Mutational analysis of an antibody Fv modelled against a Couchioplanes caeruleus anti-anti-sigma factor

The target was an anti-anti-sigma factor from Couchioplanes caeruleus, or possibly one domain of it: MAGTNVGRQSPRPLVVTCVRRGGGRQRIRVIGDLDASAVAGFHAKVTPLVAPPARIVELDLVGVGFCDVAGGRELLMLRCQAARQQIRLDLVAAHPAVWFLLHLLDEQAWLLHPGQQ

The starting Fv, numbered sequentially along each chain, was: VH: DVQLQESGPSLVKPSQTLSLTCSVTGDSVGGKAWSWIRKFPGNRLEYMGYVQVLGVPFYNPSLKSRISITRDTSKNQYYLDLNSVTTEDTATYYCANRSGTYWGQGTLVTVSA VL: DIVLTQSPATLSVTPGNSVSLSCRASQSVGRNLHWYQQKSHESPRLLIKFATQRESGIPSRFSGSGSGTDFTLSINSVETEDFGMYFCQQSTYDTATFGGGTKLEIK

All structures and effects on binding were computational predictions, not measurements.

Round 1 tested VH V29->I, and predicted affinity decreased. V29, in CDR-H1, had no consistent contact with the target, and the mutant could not be placed with confidence. The contacts did not explain the result, and the starting design remained the incumbent.

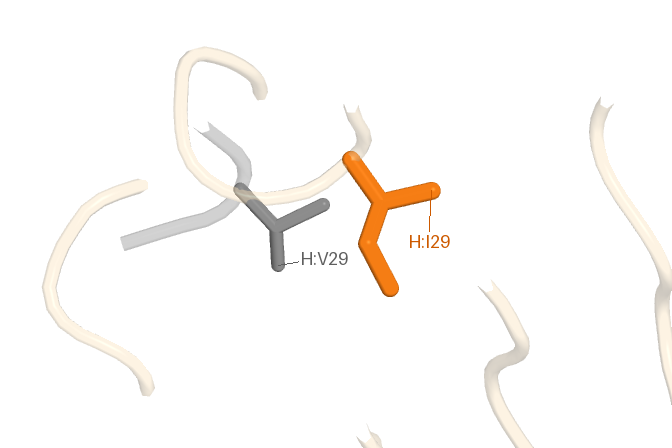
VH V29->I, with no target residue near enough to draw; close-ups show old side chains in gray, new ones in orange and target residues in blue. Each close-up shows one of several predicted models, with close polar atoms joined by dashes; the discussion ignores those that don't recur across predictions.

In round 2, VL F50->Y was predicted to destabilize the complex and was discarded. The CDR-L2 phenylalanine had rested against target W99, Q108, A109 and P114, whereas the tyrosine variant had no reliable binding mode. This largely nonpolar patch may have had no room or partner for an added hydroxyl.

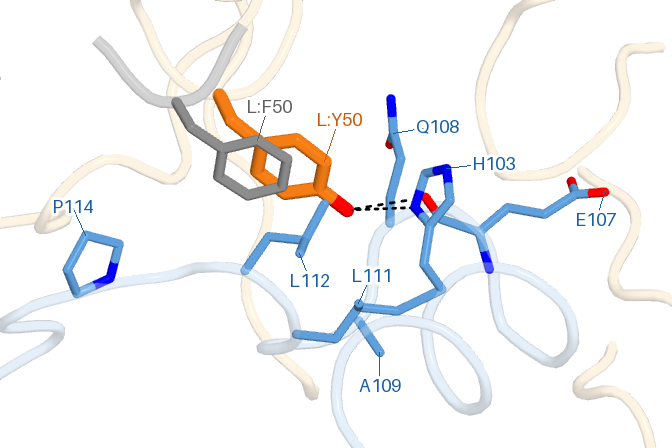
VL F50->Y among target residues including Q108, A109 and P114.

Round 3 combined VH K32->R/V53->M/R98->W, for a large predicted loss. K32 had lain against target D106, and V53 had grazed target L76, L105 and E107. R98, in CDR-H3, had made a backbone hydrogen bond with target D106 and a salt bridge with E107, though near the like-charged R79. The mutant's placement was uncertain. Removing the salt bridge was a plausible cause, but the mutations could not be judged separately.

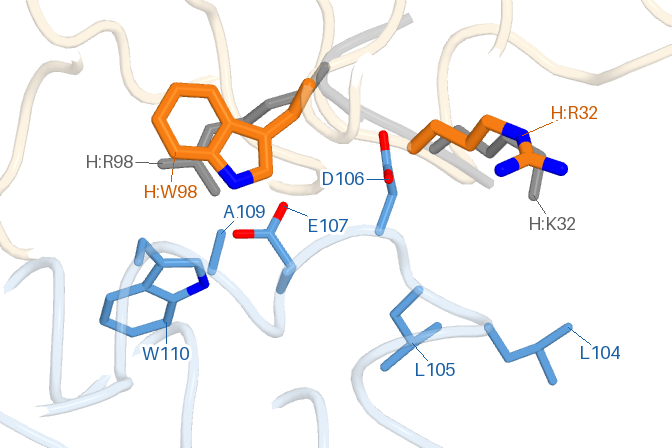
VH R98->W and K32->R near target D106 and E107.

With VH G31->I/Q52->N/V53->L in round 4, predicted affinity increased. L53, in CDR-H2, nestled against target R73, L76 and L105 and made a backbone hydrogen bond with R73, where valine had made only glancing contacts. I31 added a light touch on target V69 to those on L104 and L105, while the shorter N52 stayed marginally near target R79 and E107 but left L76 and C80. Elsewhere, VH Y50 lost its hydrogen bond to target R79, VH V56 left target C80, and VH R98 was no longer close to R79. Fuller coverage of the hydrophobic helical surface probably helped, although no single mutation could be credited. This variant became the incumbent.

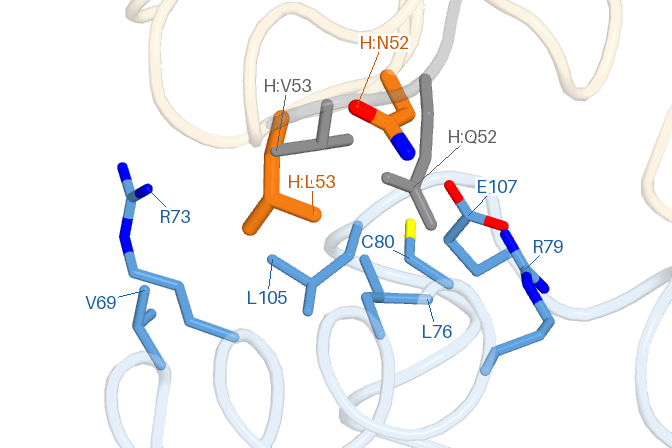
VH V53->L and Q52->N beside target R73, L76, R79 and L105.

Predicted affinity was much lower for VH I31->D in round 5. Isoleucine had sat at the edge of target V69, L104 and L105, and with aspartate no dependable complex emerged. A carboxylate is costly to desolvate, and these aliphatic neighbours presumably offered little in return.

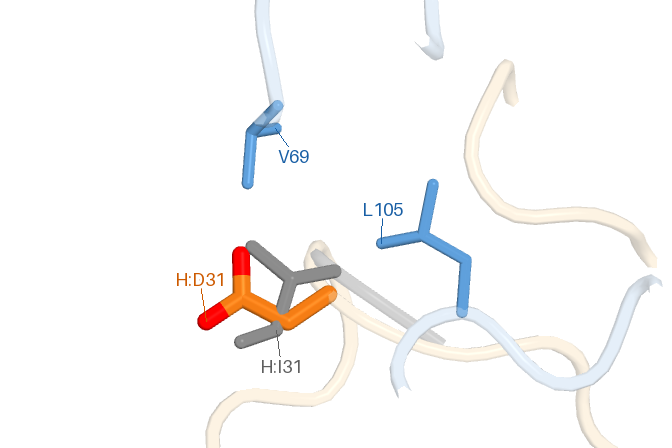
VH I31->D near target V69 and L105, with the variant laid onto the earlier design's pose.

Round 6 returned to VH V29->I, now on the round 4 incumbent, and produced a large predicted gain. Neither side chain engaged the target consistently, but nearby VH A33 acquired a backbone hydrogen bond with target D106. The larger residue may have adjusted CDR-H1 from within. The contrast with round 1 showed that the same mutation could act differently in a different background. It was carried forward.

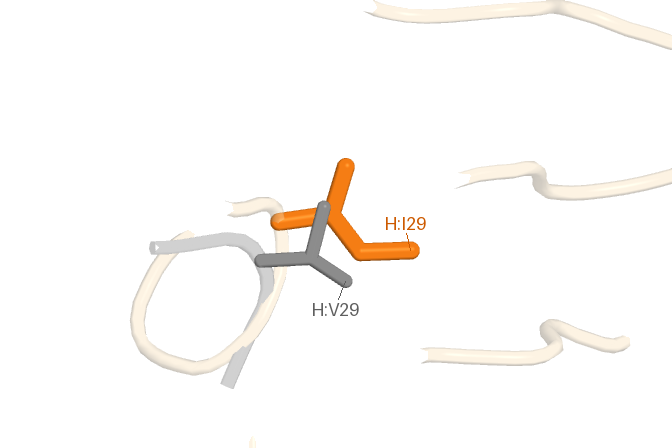
VH V29->I, with no target residue close enough to be drawn.

VH Y50->R, in round 7, was predicted to destabilize the complex severely. The CDR-H2 tyrosine had by then only skimmed target R79 and E107, and the arginine variant could not be positioned reliably. Repulsion from R79 may have outweighed any attraction to E107, or the ring may have supported the Fv itself.

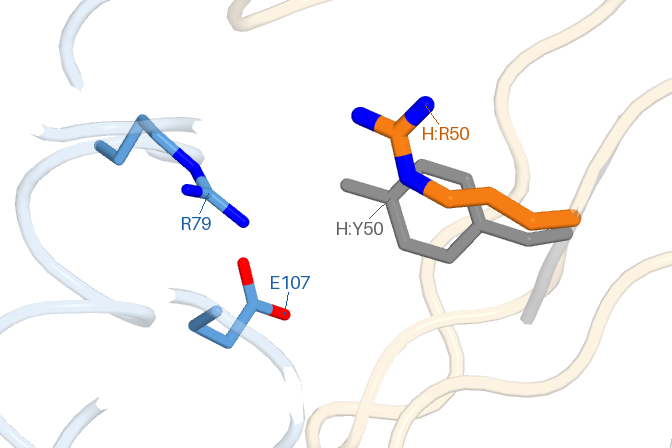
VH Y50->R near target R79 and E107, with the variant laid onto the earlier design's pose.

Round 8 joined VH N97->S with VL Q53->V/S91->G, and predicted affinity fell steeply. N97 had both hydrogen-bonded to and leaned on target D106. VL Q53 had no persistent contact, and VL S91 only brushed target A109. No trustworthy binding mode remained. Serine may have been too short to serve D106, but the VL mutations could also have contributed.

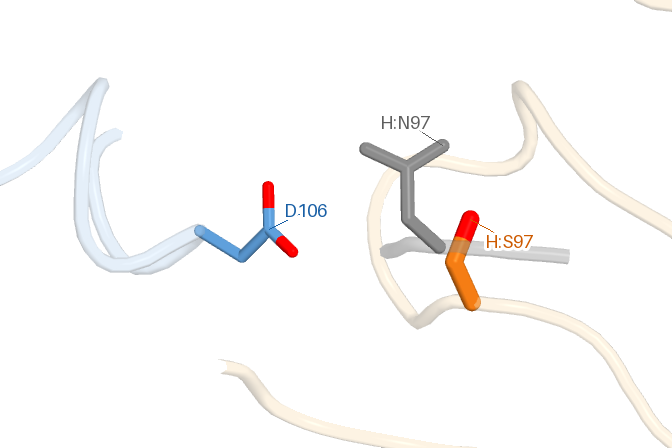
VH N97->S beside target D106.

In round 9, VH L53->F brought a large predicted loss. Phenylalanine kept the leucine's contacts with target R73, L76 and L105 and also reached G72, while VH V56 regained target C80. The wider contact did not explain the loss; possibly the rigid ring fitted this helical surface less well than a branched aliphatic chain.

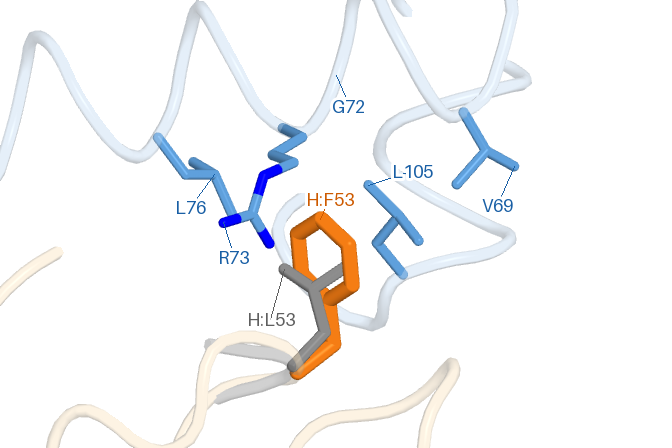
VH L53->F against target G72, R73, L76 and L105.

Round 10 tested VH I31->L, and predicted affinity decreased sharply. In the incumbent, I31 now lay firmly against target V69 and L105, but leucine held only V69, and VL F50 also lost its packing with target W99. Since the two isomers are similarly hydrophobic, the position of the branch appeared to matter.

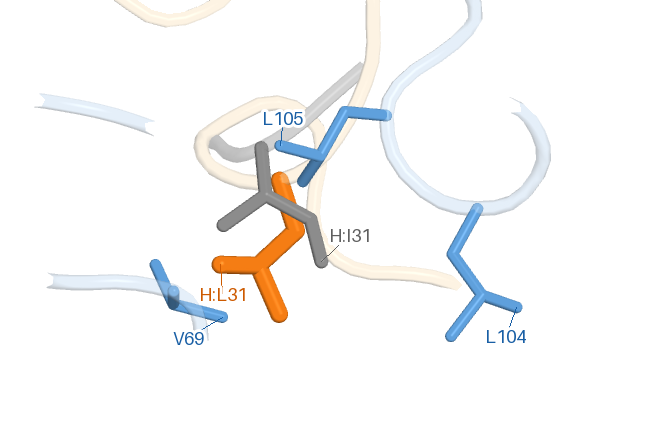
VH I31->L near target V69, L104 and L105.

VL Y93->L left predicted affinity essentially unchanged in round 11. The CDR-L3 tyrosine had lain along target R79 and W110, whereas leucine made no lasting contact. That packing therefore seemed to contribute little. The incumbent kept its tyrosine.

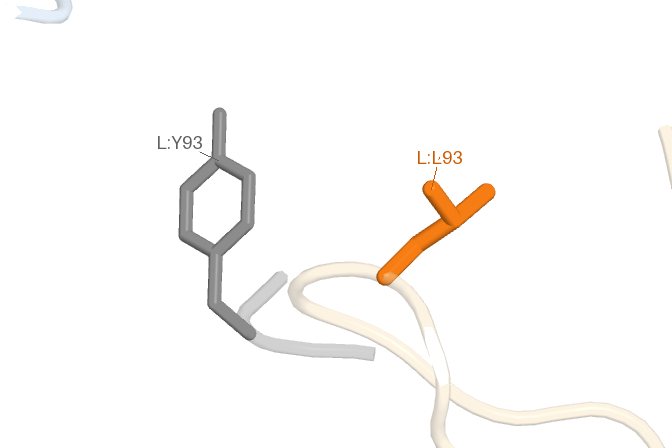
VL Y93->L, with the old binder laid onto the new pose and no target residue near enough to draw.

For VH L53->P in round 12, predicted affinity was far lower. Proline retained target L76 and L105 but not R73, and the binding mode shifted. VH V56 met target C80, while VH A33 lost its backbone hydrogen bond with target D106. Proline's shorter reach and constrained backbone probably displaced CDR-H2, with consequences for the neighbouring loop.

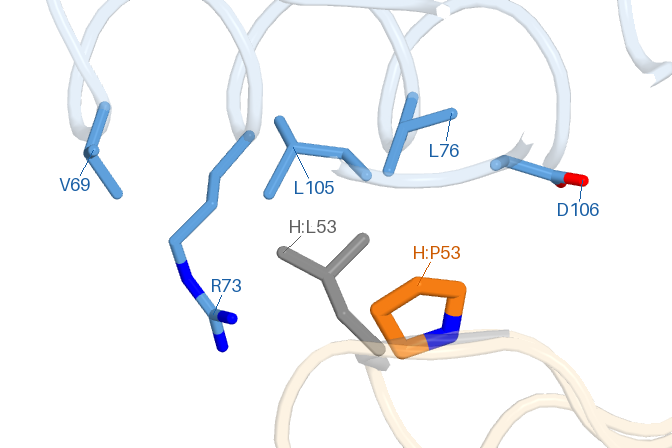
VH L53->P near target R73, L76, L105 and D106.

Round 13 introduced VL V29->D, which was predicted to stabilize the complex. Valine at this CDR-L1 position had no regular target contact. Aspartate lightly approached target H113, and VL N32 came to rest against target P114. A weak polar interaction with the histidine, or a small adjustment of the loop, might have accounted for the gain. The variant became the new incumbent.

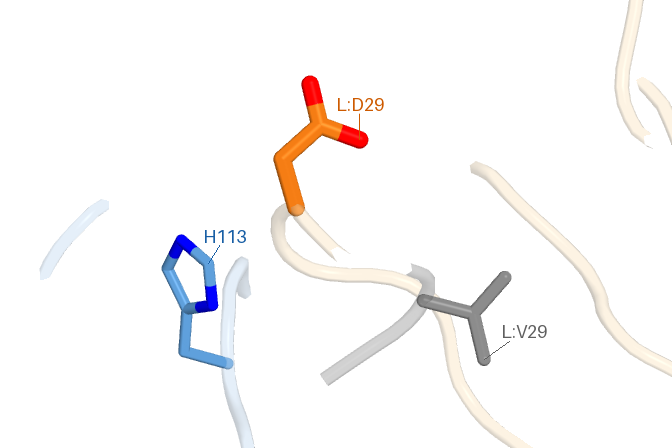
VL V29->D near target H113, with the old binder laid onto the new pose.

VL F50->M gave a predicted loss in round 14. Phenylalanine had spanned target W99, Q108 and P114, but methionine kept only W99. VH S99 gained a hydrogen bond to target Q108, yet VH I31 lost its packing with target V69 and L105, and VL N32 with P114. A flexible chain apparently could not replace the flat ring in seating the Fv.

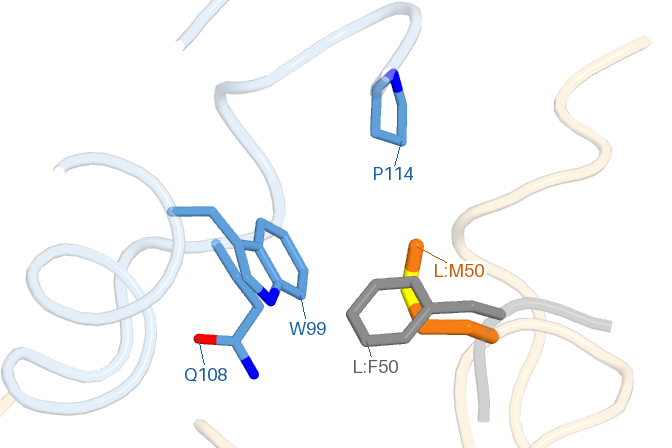
VL F50->M beside target W99, Q108 and P114.

In round 15, VL F50->Q likewise lowered predicted affinity. Glutamine only grazed target W99 and Q108 and no longer reached P114. As with methionine, VH S99 bonded to target Q108 while the VH I31 and VL N32 packing was lost. Together with the tyrosine result on the starting design, this suggested a preference for an aromatic ring without a polar group.

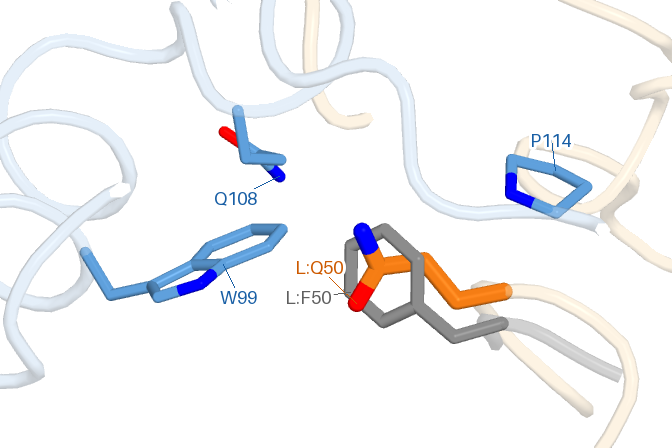
VL F50->Q beside target W99, Q108 and P114.

Round 16 tested VL G30->T, with no appreciable change in predicted affinity. Glancing contacts with target L112 and H113 gave way to equally faint ones with H113 and Q116. VL N32 and F50 both lost their packing with target P114, suggesting that this contact was not decisive by itself. The incumbent was retained.

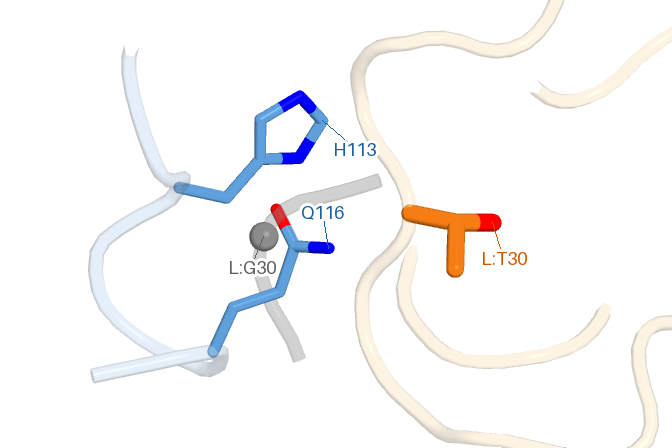
VL G30->T near target H113 and Q116, with the old binder laid onto the new pose.

The best design overall was thus the round 13 incumbent, carrying VH V29->I/G31->I/Q52->N/V53->L and VL V29->D. Its interface was modelled with confidence, and its predicted affinity was far higher than that of the starting Fv.

Its sequence was: VH: DVQLQESGPSLVKPSQTLSLTCSVTGDSIGIKAWSWIRKFPGNRLEYMGYVNLLGVPFYNPSLKSRISITRDTSKNQYYLDLNSVTTEDTATYYCANRSGTYWGQGTLVTVSA VL: DIVLTQSPATLSVTPGNSVSLSCRASQSDGRNLHWYQQKSHESPRLLIKFATQRESGIPSRFSGSGSGTDFTLSINSVETEDFGMYFCQQSTYDTATFGGGTKLEIK

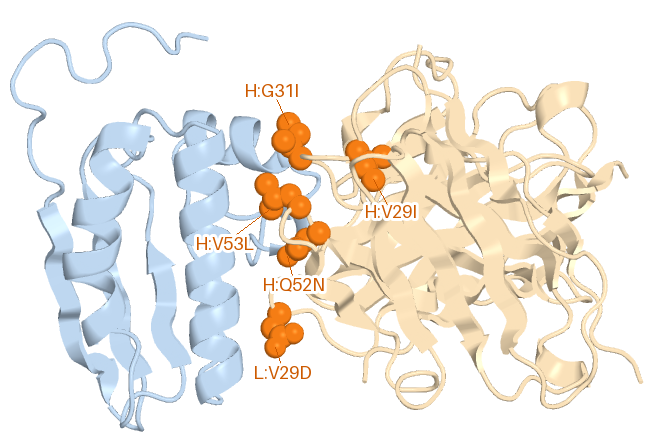
The whole final complex, with the target in pale blue, the binder in pale orange and side chains that differ from the start as orange spheres.

Taken together, the predictions favored a polar network around target D106 flanked by closely fitted hydrophobic contacts. That loop aspartate was hydrogen-bonded by VH N97, VH S99 and the backbone of VH A33, while VH R98 bonded to its backbone and formed a salt bridge with target E107. VH K32 lay against D106 and bonded to the backbone of target L104. Variants that altered this network fared badly, although K32, N97 and R98 were never mutated alone.

On the target's helical surface of V69, R73, L76, M77 and L105, the predictions favored branched aliphatic side chains: isoleucine at VH 31 and leucine at VH 53, alongside the unvaried VH L54. Target W99 and Q108 were best served by phenylalanine at VL 50, with VL N32 bonding to the backbone of target A109 nearby. Isoleucine at VH 29 helped in the improved background, and aspartate was preferred to valine at VL 29, whereas VL 30 and 93 tolerated the substitutions tried. The predictions argued against aspartate or leucine at VH 31, phenylalanine or proline at VH 53, arginine at VH 50, and tyrosine, methionine or glutamine at VL 50.